# Nanobody substitutions at a helical surface of FliJ

The target is the flagellar protein FliJ from Nitrosomonas. The site is a helical surface where tyrosines, leucines and a phenylalanine lie among polar and charged side chains.

Target sequence: MATLHSLKRLLEHAQQQLDDSATKLARLNLKQQESEKTLKLLVDYRRSYQNRIMASAEDGIDPVEWRNYQAFIGKLDTAIGEQQKVVARSLQHTAAGHAEFHAHRRRLKSYGTLAQRHQLDHAAQLSKQEQRQQDEHTTNGISHRSRSR

Starting nanobody (VHH): EVQLVESGGRLVRTGGSLRLSCAASGYGFKYGQMGWFRQAPGKEREVVAAIIVVTGIAWYADSVKGRFTISRDNAKNTVYLQMNSLKPEDTAVYYCARADRPTGGLLLPSEYDYWGQGTQVTVSS

Structure prediction before any mutation:
């Protein structure tokens, strides 16, 4: 049988766990956004360089310059592939953080329901006890009154 | 506002080494493109190396490949140019430059938005 003090501590602990998971999820969301921004930036760089070399080819590009540009675009393609993996991992981390947050939220709601039931039961017992005390006081007063008459 | 401050230029002997630094201020260093350019007396300013800061991917002019290395330190908002096996033809004023978004033009000074004051590198025989 849990005491009110014990239920209060459970609620406080569950609330702390929820708050911590919310903070963690917020950080994971920011990291995900940053990783996606980086990927978009690399794709934009690759497009810009490709367009540049195509335009230069129309104007008669130096073969050495062309090779250097193609090598650089190759490095960008490799980096884009690696950044896609970073984005995929960040999505996995965010999904796990979201699941953790939901689990803590459900736990807090469960403890909140138990605490509410305990408070309602305790209040009903106090009300019942107060009614018996008043009834006993009234009965004692009736007995004294019957003395007098 | 962006400011670029170069340092490290000096006189060195042929075969020597030198590291240039470019301290950048302002927003967006991580997402920018940085470049080193040089201008020898009587010549046009030419690209030496460039870096996409967020990844560290670097491009080098053929004349410096294998000898020069561009790098960055995101914590210090600084880009470096390590110059090894220096030759008299590397003598020039070296400039740091920054572009805030993809331009497609690693090689053209006009594609860069901000410039440092320049630092003199002199390589003696």
């Amino acid at each position: 049988m849990a005491t009110l003090h014990s239920l209060k501590r459970l609620l406080e602990h569950a609330q702390q766990q929820l708050d911590d998971s919310a903070t963690k999820l917020a950080r994971l969301n920011l990291k995900q956004q940053e990783s996606e921004k980086t990927l978009k930036l690399l794709v934009d760089y690759r497009r810009s360089y490709q367009n540049r070399i195509m335009a230069s080819a129309e104007d008669g590009i130096d073969p050495v310059e062309w090779r250097n540009y193609q090598a650089f675009i190759g490095k960008l393609d490799t980096a884009i592939g690696e950044q896609q993996k970073v984005v995929a991992r960040s999505l996995q981390h965010t999904a796990a953080g979201h699941a953790e947050f939901h689990a803590h939220r459900r736990r807090l709601k469960s403890y909140g329901t138990l605490a509410q039931r305990h408070q309602l039961d305790h209040a009903a017992q106090l009300s019942k006890q107060e009614q018996r005390q008043q009834d006993e006081h009234t009965t004692n007063g009736i007995s004294h009154r019957s003395r007098s008459r | 506002e962006v400011q670029l401050v170069e340092s490290g230029g000096r006189l060195v002997r042929t075969g020597g080494s030198l590291r240039l630094s470019c301290a950048a201020s302002g927003y967006g260093f991580k997402y920018g493109q940085m470049g080193w350019f040089r201008q020898a007396p009587g010549k046009e300013r030419e690209v030496v190396a460039a870096i996409i800061v967020v990844t560290g991917i670097a491009w080098y002019a053929d004349s410096v490949k294998g000898r020069f290395t561009i790098s960055r330190d995101n914590a210090k908002n600084t880009v470096y140019l390590q110059m090894n096996s220096l030759k008299p033809e590397d003598t020039a004023v070296y400039y740091c430059a920054r572009a805030d978004r993809p331009t497609g033009g690693l090689l053209l000074p006009s594609e860069y938005d901000y410039w440092g004051q320049g630092t003199q590198v002199t390589v003696s025989s």

All structures and outcomes are computed rather than measured, with each effect drawn from a comparison of predicted interfaces. Each candidate is made from, and compared with, the best design so far, called the parent sequence. Numbering is sequential along each chain and follows no antibody scheme.

## Loops facing target Thr38 and Leu41

Candidate 1, p.Val54Leu + p.Trp59Asn, alters the binder's CDR2 loop, where Val54 rests on target Thr38 and Trp59 on target Asn68 and Phe72. The pair is flagged for a large predicted loss of affinity. No reliable binding geometry emerges; loss of the aromatic ring or crowding by leucine could be responsible.

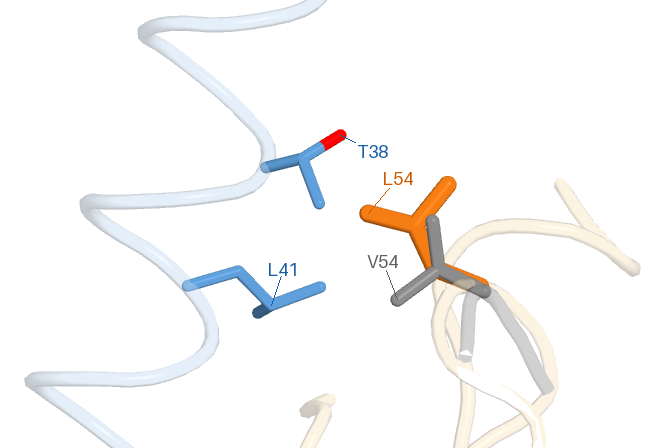
Binder p.Val54Leu is overlaid on the parent pose, with the old side chain gray, the new one orange, and target Thr38 and Leu41 blue. Each close-up shows one of several predicted models, with close polar atoms joined by dashes; the description keeps to bonds found in a majority of the models.

Candidate 2 carries p.Pro102Tyr + p.Leu108Tyr in CDR3. The proline lies against target Leu41, Asp44 and Tyr45, while the leucine grazes target Arg52. Predicted affinity trails that of the parent sequence by a wide margin. The binder's placement is uncertain, perhaps because the loop cannot accommodate one or both bulky rings.

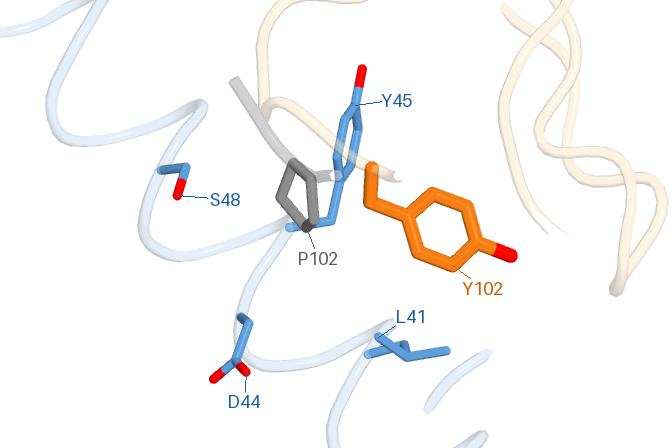
Binder p.Pro102Tyr is shown with target Leu41, Asp44, Tyr45 and Ser48.

Candidate 3 introduces p.Tyr31Thr + p.Gly32Trp in CDR1, where the tyrosine covers target Lys37 and Leu41 and the glycine brushes target Tyr45. Modelled affinity declines steeply, and the complex is poorly defined. Threonine may reach too little of the helix, or tryptophan may overfill the space beside it.

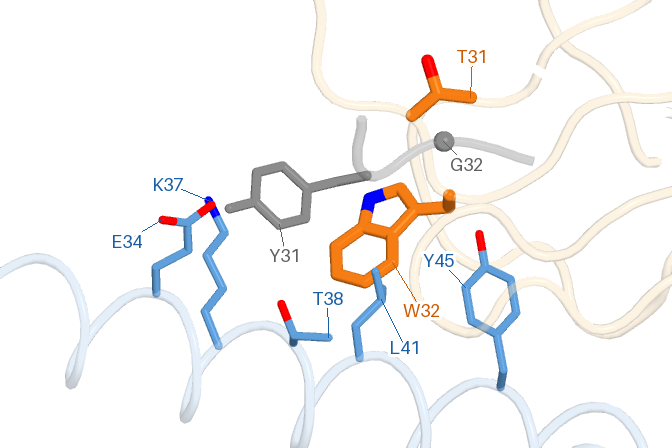
Binder p.Tyr31Thr + p.Gly32Trp is overlaid on the parent pose near target Lys37, Leu41 and Tyr45.

## Around target Tyr45 and Tyr49

Candidate 4, p.Trp59Ser + p.Leu106Arg, replaces two binder residues that share target Phe72. The CDR2 tryptophan also meets target Asn68, and the CDR3 leucine target Tyr49. The prediction flags a large affinity loss. No dependable pose results, plausibly because a small polar residue and a charged one cover this aromatic patch poorly.

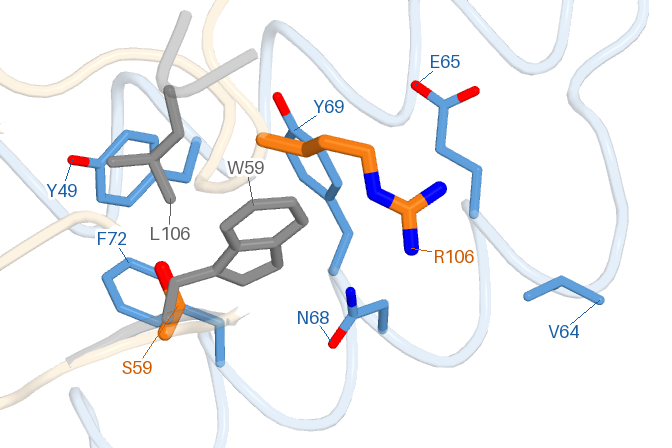
Binder p.Trp59Ser + p.Leu106Arg is overlaid on the parent pose near target Tyr49, Asn68, Tyr69 and Phe72.

Candidate 5 makes p.Lys30Tyr + p.Gln33Val in CDR1. The lysine forms a salt bridge with target Glu34. The glutamine lies against target Tyr45, with a backbone hydrogen bond to it and another hydrogen bond to target Tyr49. Predicted affinity roughly equals that of the parent sequence, which is retained. Binder Tyr30 finds no lasting partner, while Val33 keeps the packing against target Tyr45. Contacts elsewhere come and go, and a new backbone hydrogen bond between binder Pro102 and target Ser48 may help offset the losses.

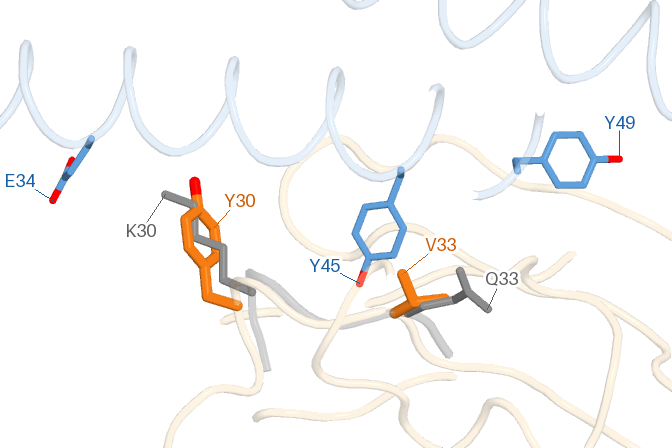
Binder p.Lys30Tyr + p.Gln33Val is shown with target Glu34, Tyr45 and Tyr49.

Candidate 6, p.Pro102Ala + p.Leu106Val, changes the CDR3 proline lying on target Leu41, Asp44 and Tyr45 and the leucine lying on target Tyr49 and Phe72. Computed affinity declines relative to the parent sequence. The pose is uncertain, but smaller side chains may leave these surfaces underpacked.

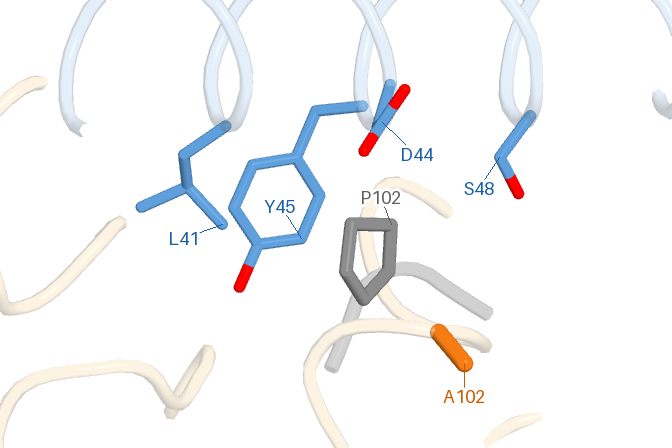
Binder p.Pro102Ala is shown with target Leu41, Asp44, Tyr45 and Ser48.

Candidate 7 combines p.Gln33Ala + p.Gly104Pro. The CDR1 glutamine bonds with target Tyr45 and Tyr49, and the CDR3 glycine skims target Ser48, Tyr49, Arg52 and Tyr69. The pair is flagged as about neutral for predicted affinity and is not kept. Alanine only grazes target Tyr45, but the new proline and binder Leu106 settle against it. This may compensate for contacts lost in CDR1 and CDR2.

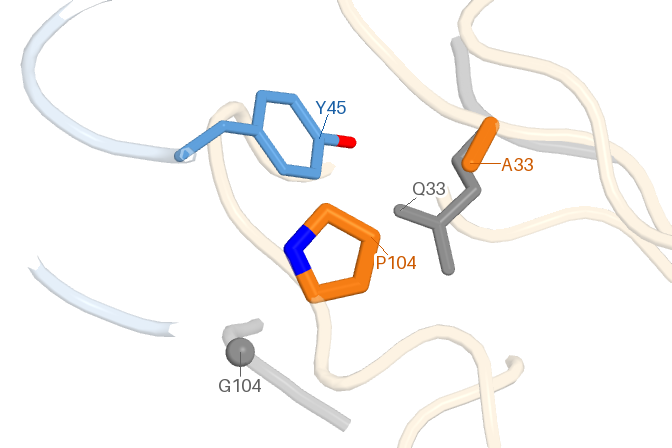
Binder p.Gln33Ala + p.Gly104Pro is shown at target Tyr45, with the parent overlaid on the new pose.

Candidate 8 is p.Tyr31Asp + p.Ile52Arg. Binder Tyr31 covers target Lys37 and Leu41, and Ile52 of CDR2 nestles among target Tyr45, Tyr49, Phe72 and Leu76. Expected affinity falls far short of the parent's, with no well-defined complex. Burying arginine in that hydrophobic cluster is probably costly, although the aspartate may also contribute.

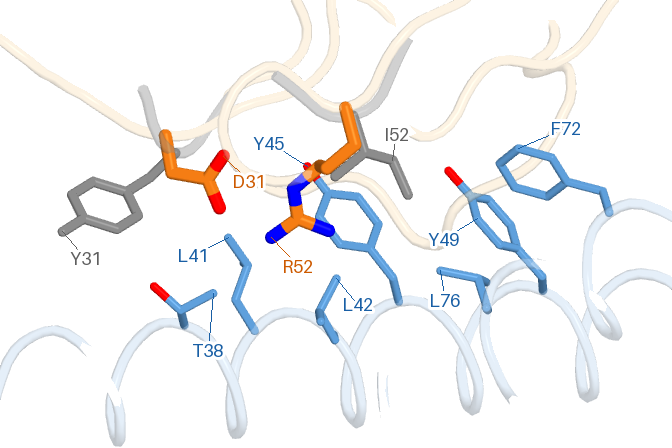
Binder p.Tyr31Asp + p.Ile52Arg is overlaid on the parent pose near target Leu41, Tyr45, Tyr49, Phe72 and Leu76.

Candidate 9, p.Gly32Ser + p.Asp100Asn, changes the CDR1 glycine that brushes target Tyr45 and a CDR3 aspartate with no persistent target partner. Modelled affinity drops sharply, and the binder cannot be placed reliably. Direct contacts do not explain this; an effect on loop shape is possible.

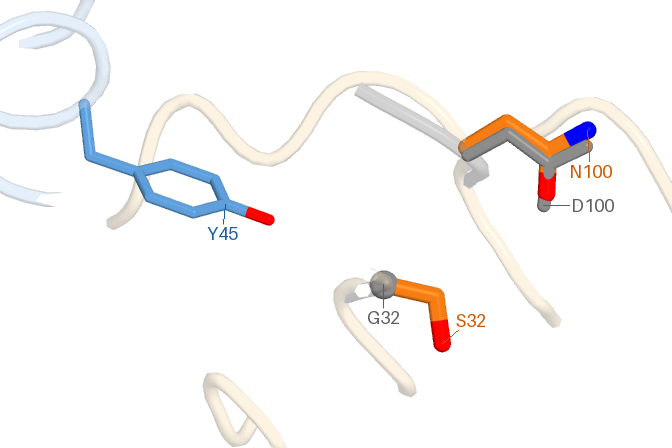
Binder p.Gly32Ser + p.Asp100Asn is overlaid on the parent pose near target Tyr45.

## The face bearing target Tyr69 and Phe72

Candidate 10 carries only p.Leu107Thr, at a CDR3 leucine resting on target Tyr69. The substitution is flagged for a large predicted affinity loss. No trustworthy pose is available, but in this parent sequence threonine may fail to support the loop's arrangement.

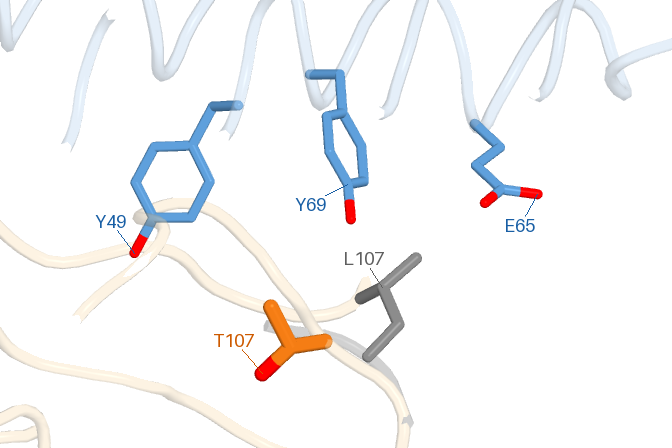
Binder p.Leu107Thr is overlaid on the parent pose near target Tyr49, Glu65 and Tyr69.

Candidate 11, p.Ile57Gln + p.Leu107Ile, changes the same leucine and a CDR2 isoleucine spanning target Phe72, Lys75, Leu76 and Ala79. Predicted affinity lags far behind that of the parent sequence, and the geometry is unresolved. A polar amide may suit this largely nonpolar patch poorly, though neither substitution is tested alone.

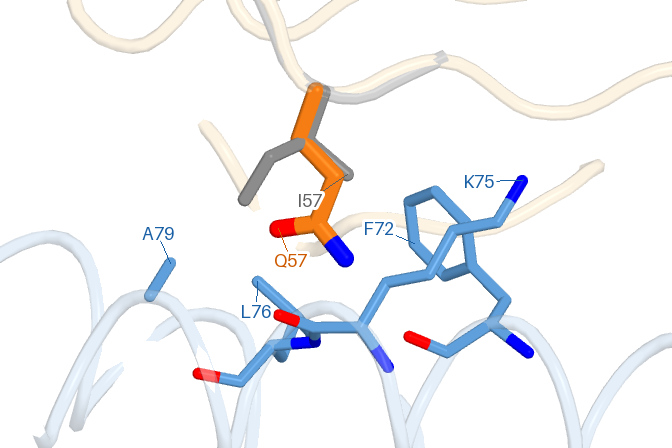
Binder p.Ile57Gln is overlaid on the parent pose near target Phe72, Lys75, Leu76 and Ala79.

Candidate 12 carries only p.Leu107Val, again replacing the leucine on target Tyr69. Computed affinity improves, and this becomes the parent sequence. Valine makes no sustained target contact, but binder Leu106 now lies against target Tyr69. The shorter side chain may let its neighbour reach the ring.

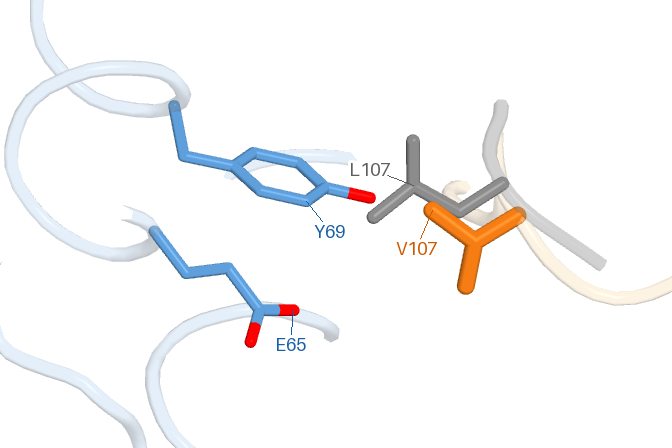
Binder p.Leu107Val is shown with target Glu65 and Tyr69.

Candidate 13 makes p.Trp59Phe + p.Leu108Ile, at the tryptophan covering target Asn68 and Phe72 and the leucine grazing target Arg52. The prediction flags a large loss of affinity, without a credible pose. Both replacements remain hydrophobic, which suggests that size or shape matters at one or both positions.

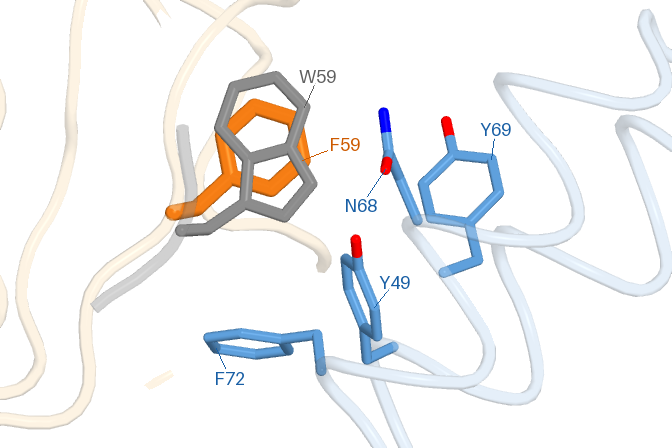
Binder p.Trp59Phe is shown with target Tyr49, Asn68, Tyr69 and Phe72.

## CDR3 and its neighbouring loops

Candidate 14 introduces p.Ala99Lys + p.Thr103Ser in CDR3. The alanine has no regular target partner, and the threonine lightly meets target Ser48 and Arg52. Predicted affinity exceeds that of the parent sequence, and both substitutions are carried forward. The lysine only brushes target Tyr45, and the serine target Ser48. However, binder Gln33 now presses against target Tyr49, and backbone hydrogen bonds absent from the parent join binder Ala58 to target Lys75 and binder Gly104 to target Ser48. The benefit therefore seems indirect, perhaps through better seating of the loops.

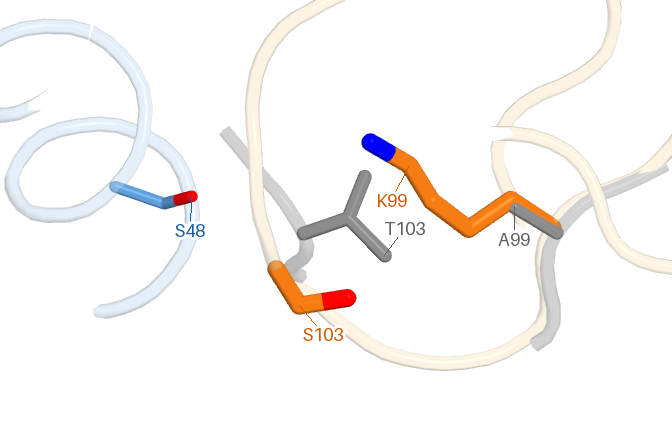
Binder p.Ala99Lys + p.Thr103Ser is shown with target Ser48.

Candidate 15 is p.Gly32Ser + p.Val107Thr. The glycine brushes target Tyr45, and in the current parent the valine rests on target Tyr69. Modelled affinity improves, and the pair joins the parent sequence. Serine keeps the glancing contact, while threonine only skims target Arg52 and Tyr69. Binder Pro102 gains a backbone hydrogen bond to target Ser48, and binder Leu108 settles against target Arg52. Serine and threonine at these positions also appear in the large predicted losses of candidates 9 and 10, respectively, so their effects probably depend on the surrounding sequence.

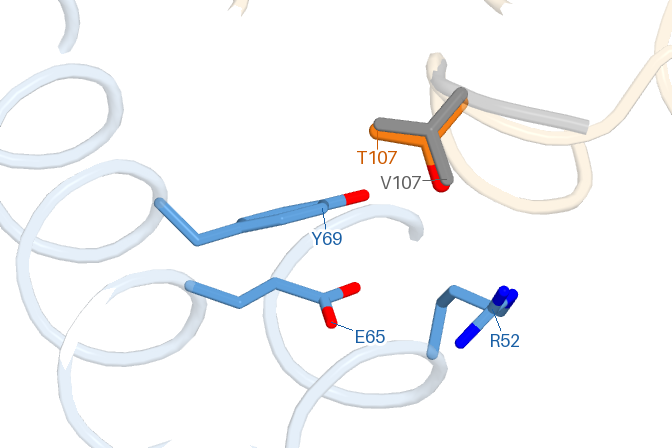
Binder p.Val107Thr is shown with target Arg52, Glu65 and Tyr69.

Candidate 16, p.Arg101Trp + p.Pro102Val, alters adjacent CDR3 residues. The arginine grazes target Tyr45, while the proline lies on target Asp44 and Tyr45 and has a backbone hydrogen bond to target Ser48. The pair is flagged for a steep fall in predicted affinity. Placement is unreliable; losing proline's backbone constraint or adding a bulky indole could distort the loop.

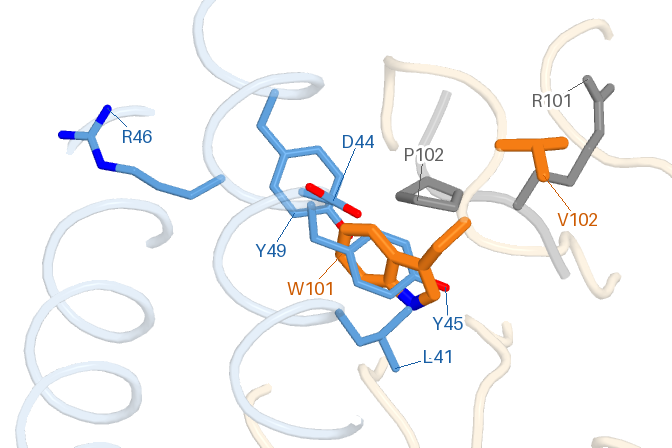
Binder p.Arg101Trp + p.Pro102Val is overlaid on the parent pose near target Leu41, Asp44, Tyr45 and Tyr49.

Candidate 17 combines p.Val54Ser + p.Gly105Asn. The CDR2 valine rests on target Thr38, and the CDR3 glycine skims target Tyr49, Arg52 and Tyr69. Expected affinity trails the parent's by a wide margin, and no clear pose emerges. Serine may give up useful nonpolar contact, or the loop may need glycine's compactness and flexibility.

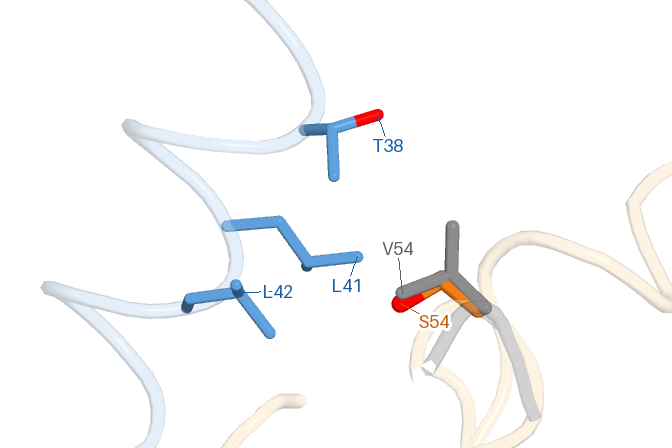
Binder p.Val54Ser is overlaid on the parent pose near target Thr38, Leu41 and Leu42.

## The whole interface

Candidate 15 is the best design overall, with predicted affinity far above that of the start. It carries p.Gly32Ser + p.Ala99Lys + p.Thr103Ser + p.Leu107Thr, and its interface is modelled with confidence.

Final sequence: EVQLVESGGRLVRTGGSLRLSCAASGYGFKYSQMGWFRQAPGKEREVVAAIIVVTGIAWYADSVKGRFTISRDNAKNTVYLQMNSLKPEDTAVYYCARKDRPSGGLTLPSEYDYWGQGTQVTVSS

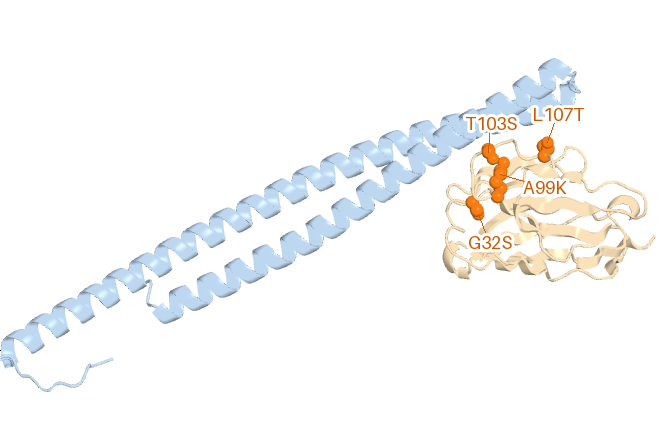
The final complex is shown with the target pale blue, the binder pale orange, and side chains that differ from the start as orange spheres.

The predictions favor a binder that covers target Tyr45, Tyr49, Tyr69, Phe72 and Leu76 with closely fitted hydrophobic side chains: aliphatic Ile52, Ile57 and Leu106, and the large aromatic Trp59. Binder Tyr31, Val54 and Pro102 extend this packing along the helix from target Lys37 to Tyr45. Evidence for each of these positions comes from paired substitutions, so their individual weights remain uncertain.

Around this core, the favored design has backbone hydrogen bonds to target Ser48 and Lys75 and a salt bridge from binder Glu111 to target Arg52. The polar contacts of binder Lys30 and Gln33 appear replaceable. Predicted gains come from lightly contacting positions, with small residues at binder 32, 103 and 107 alongside lysine at 99, and threonine at 107 is favored only in that combination. The predictions disfavor candidates that shrink the core side chains, make them polar or charged, or add bulky rings at binder 32, 101 or 102.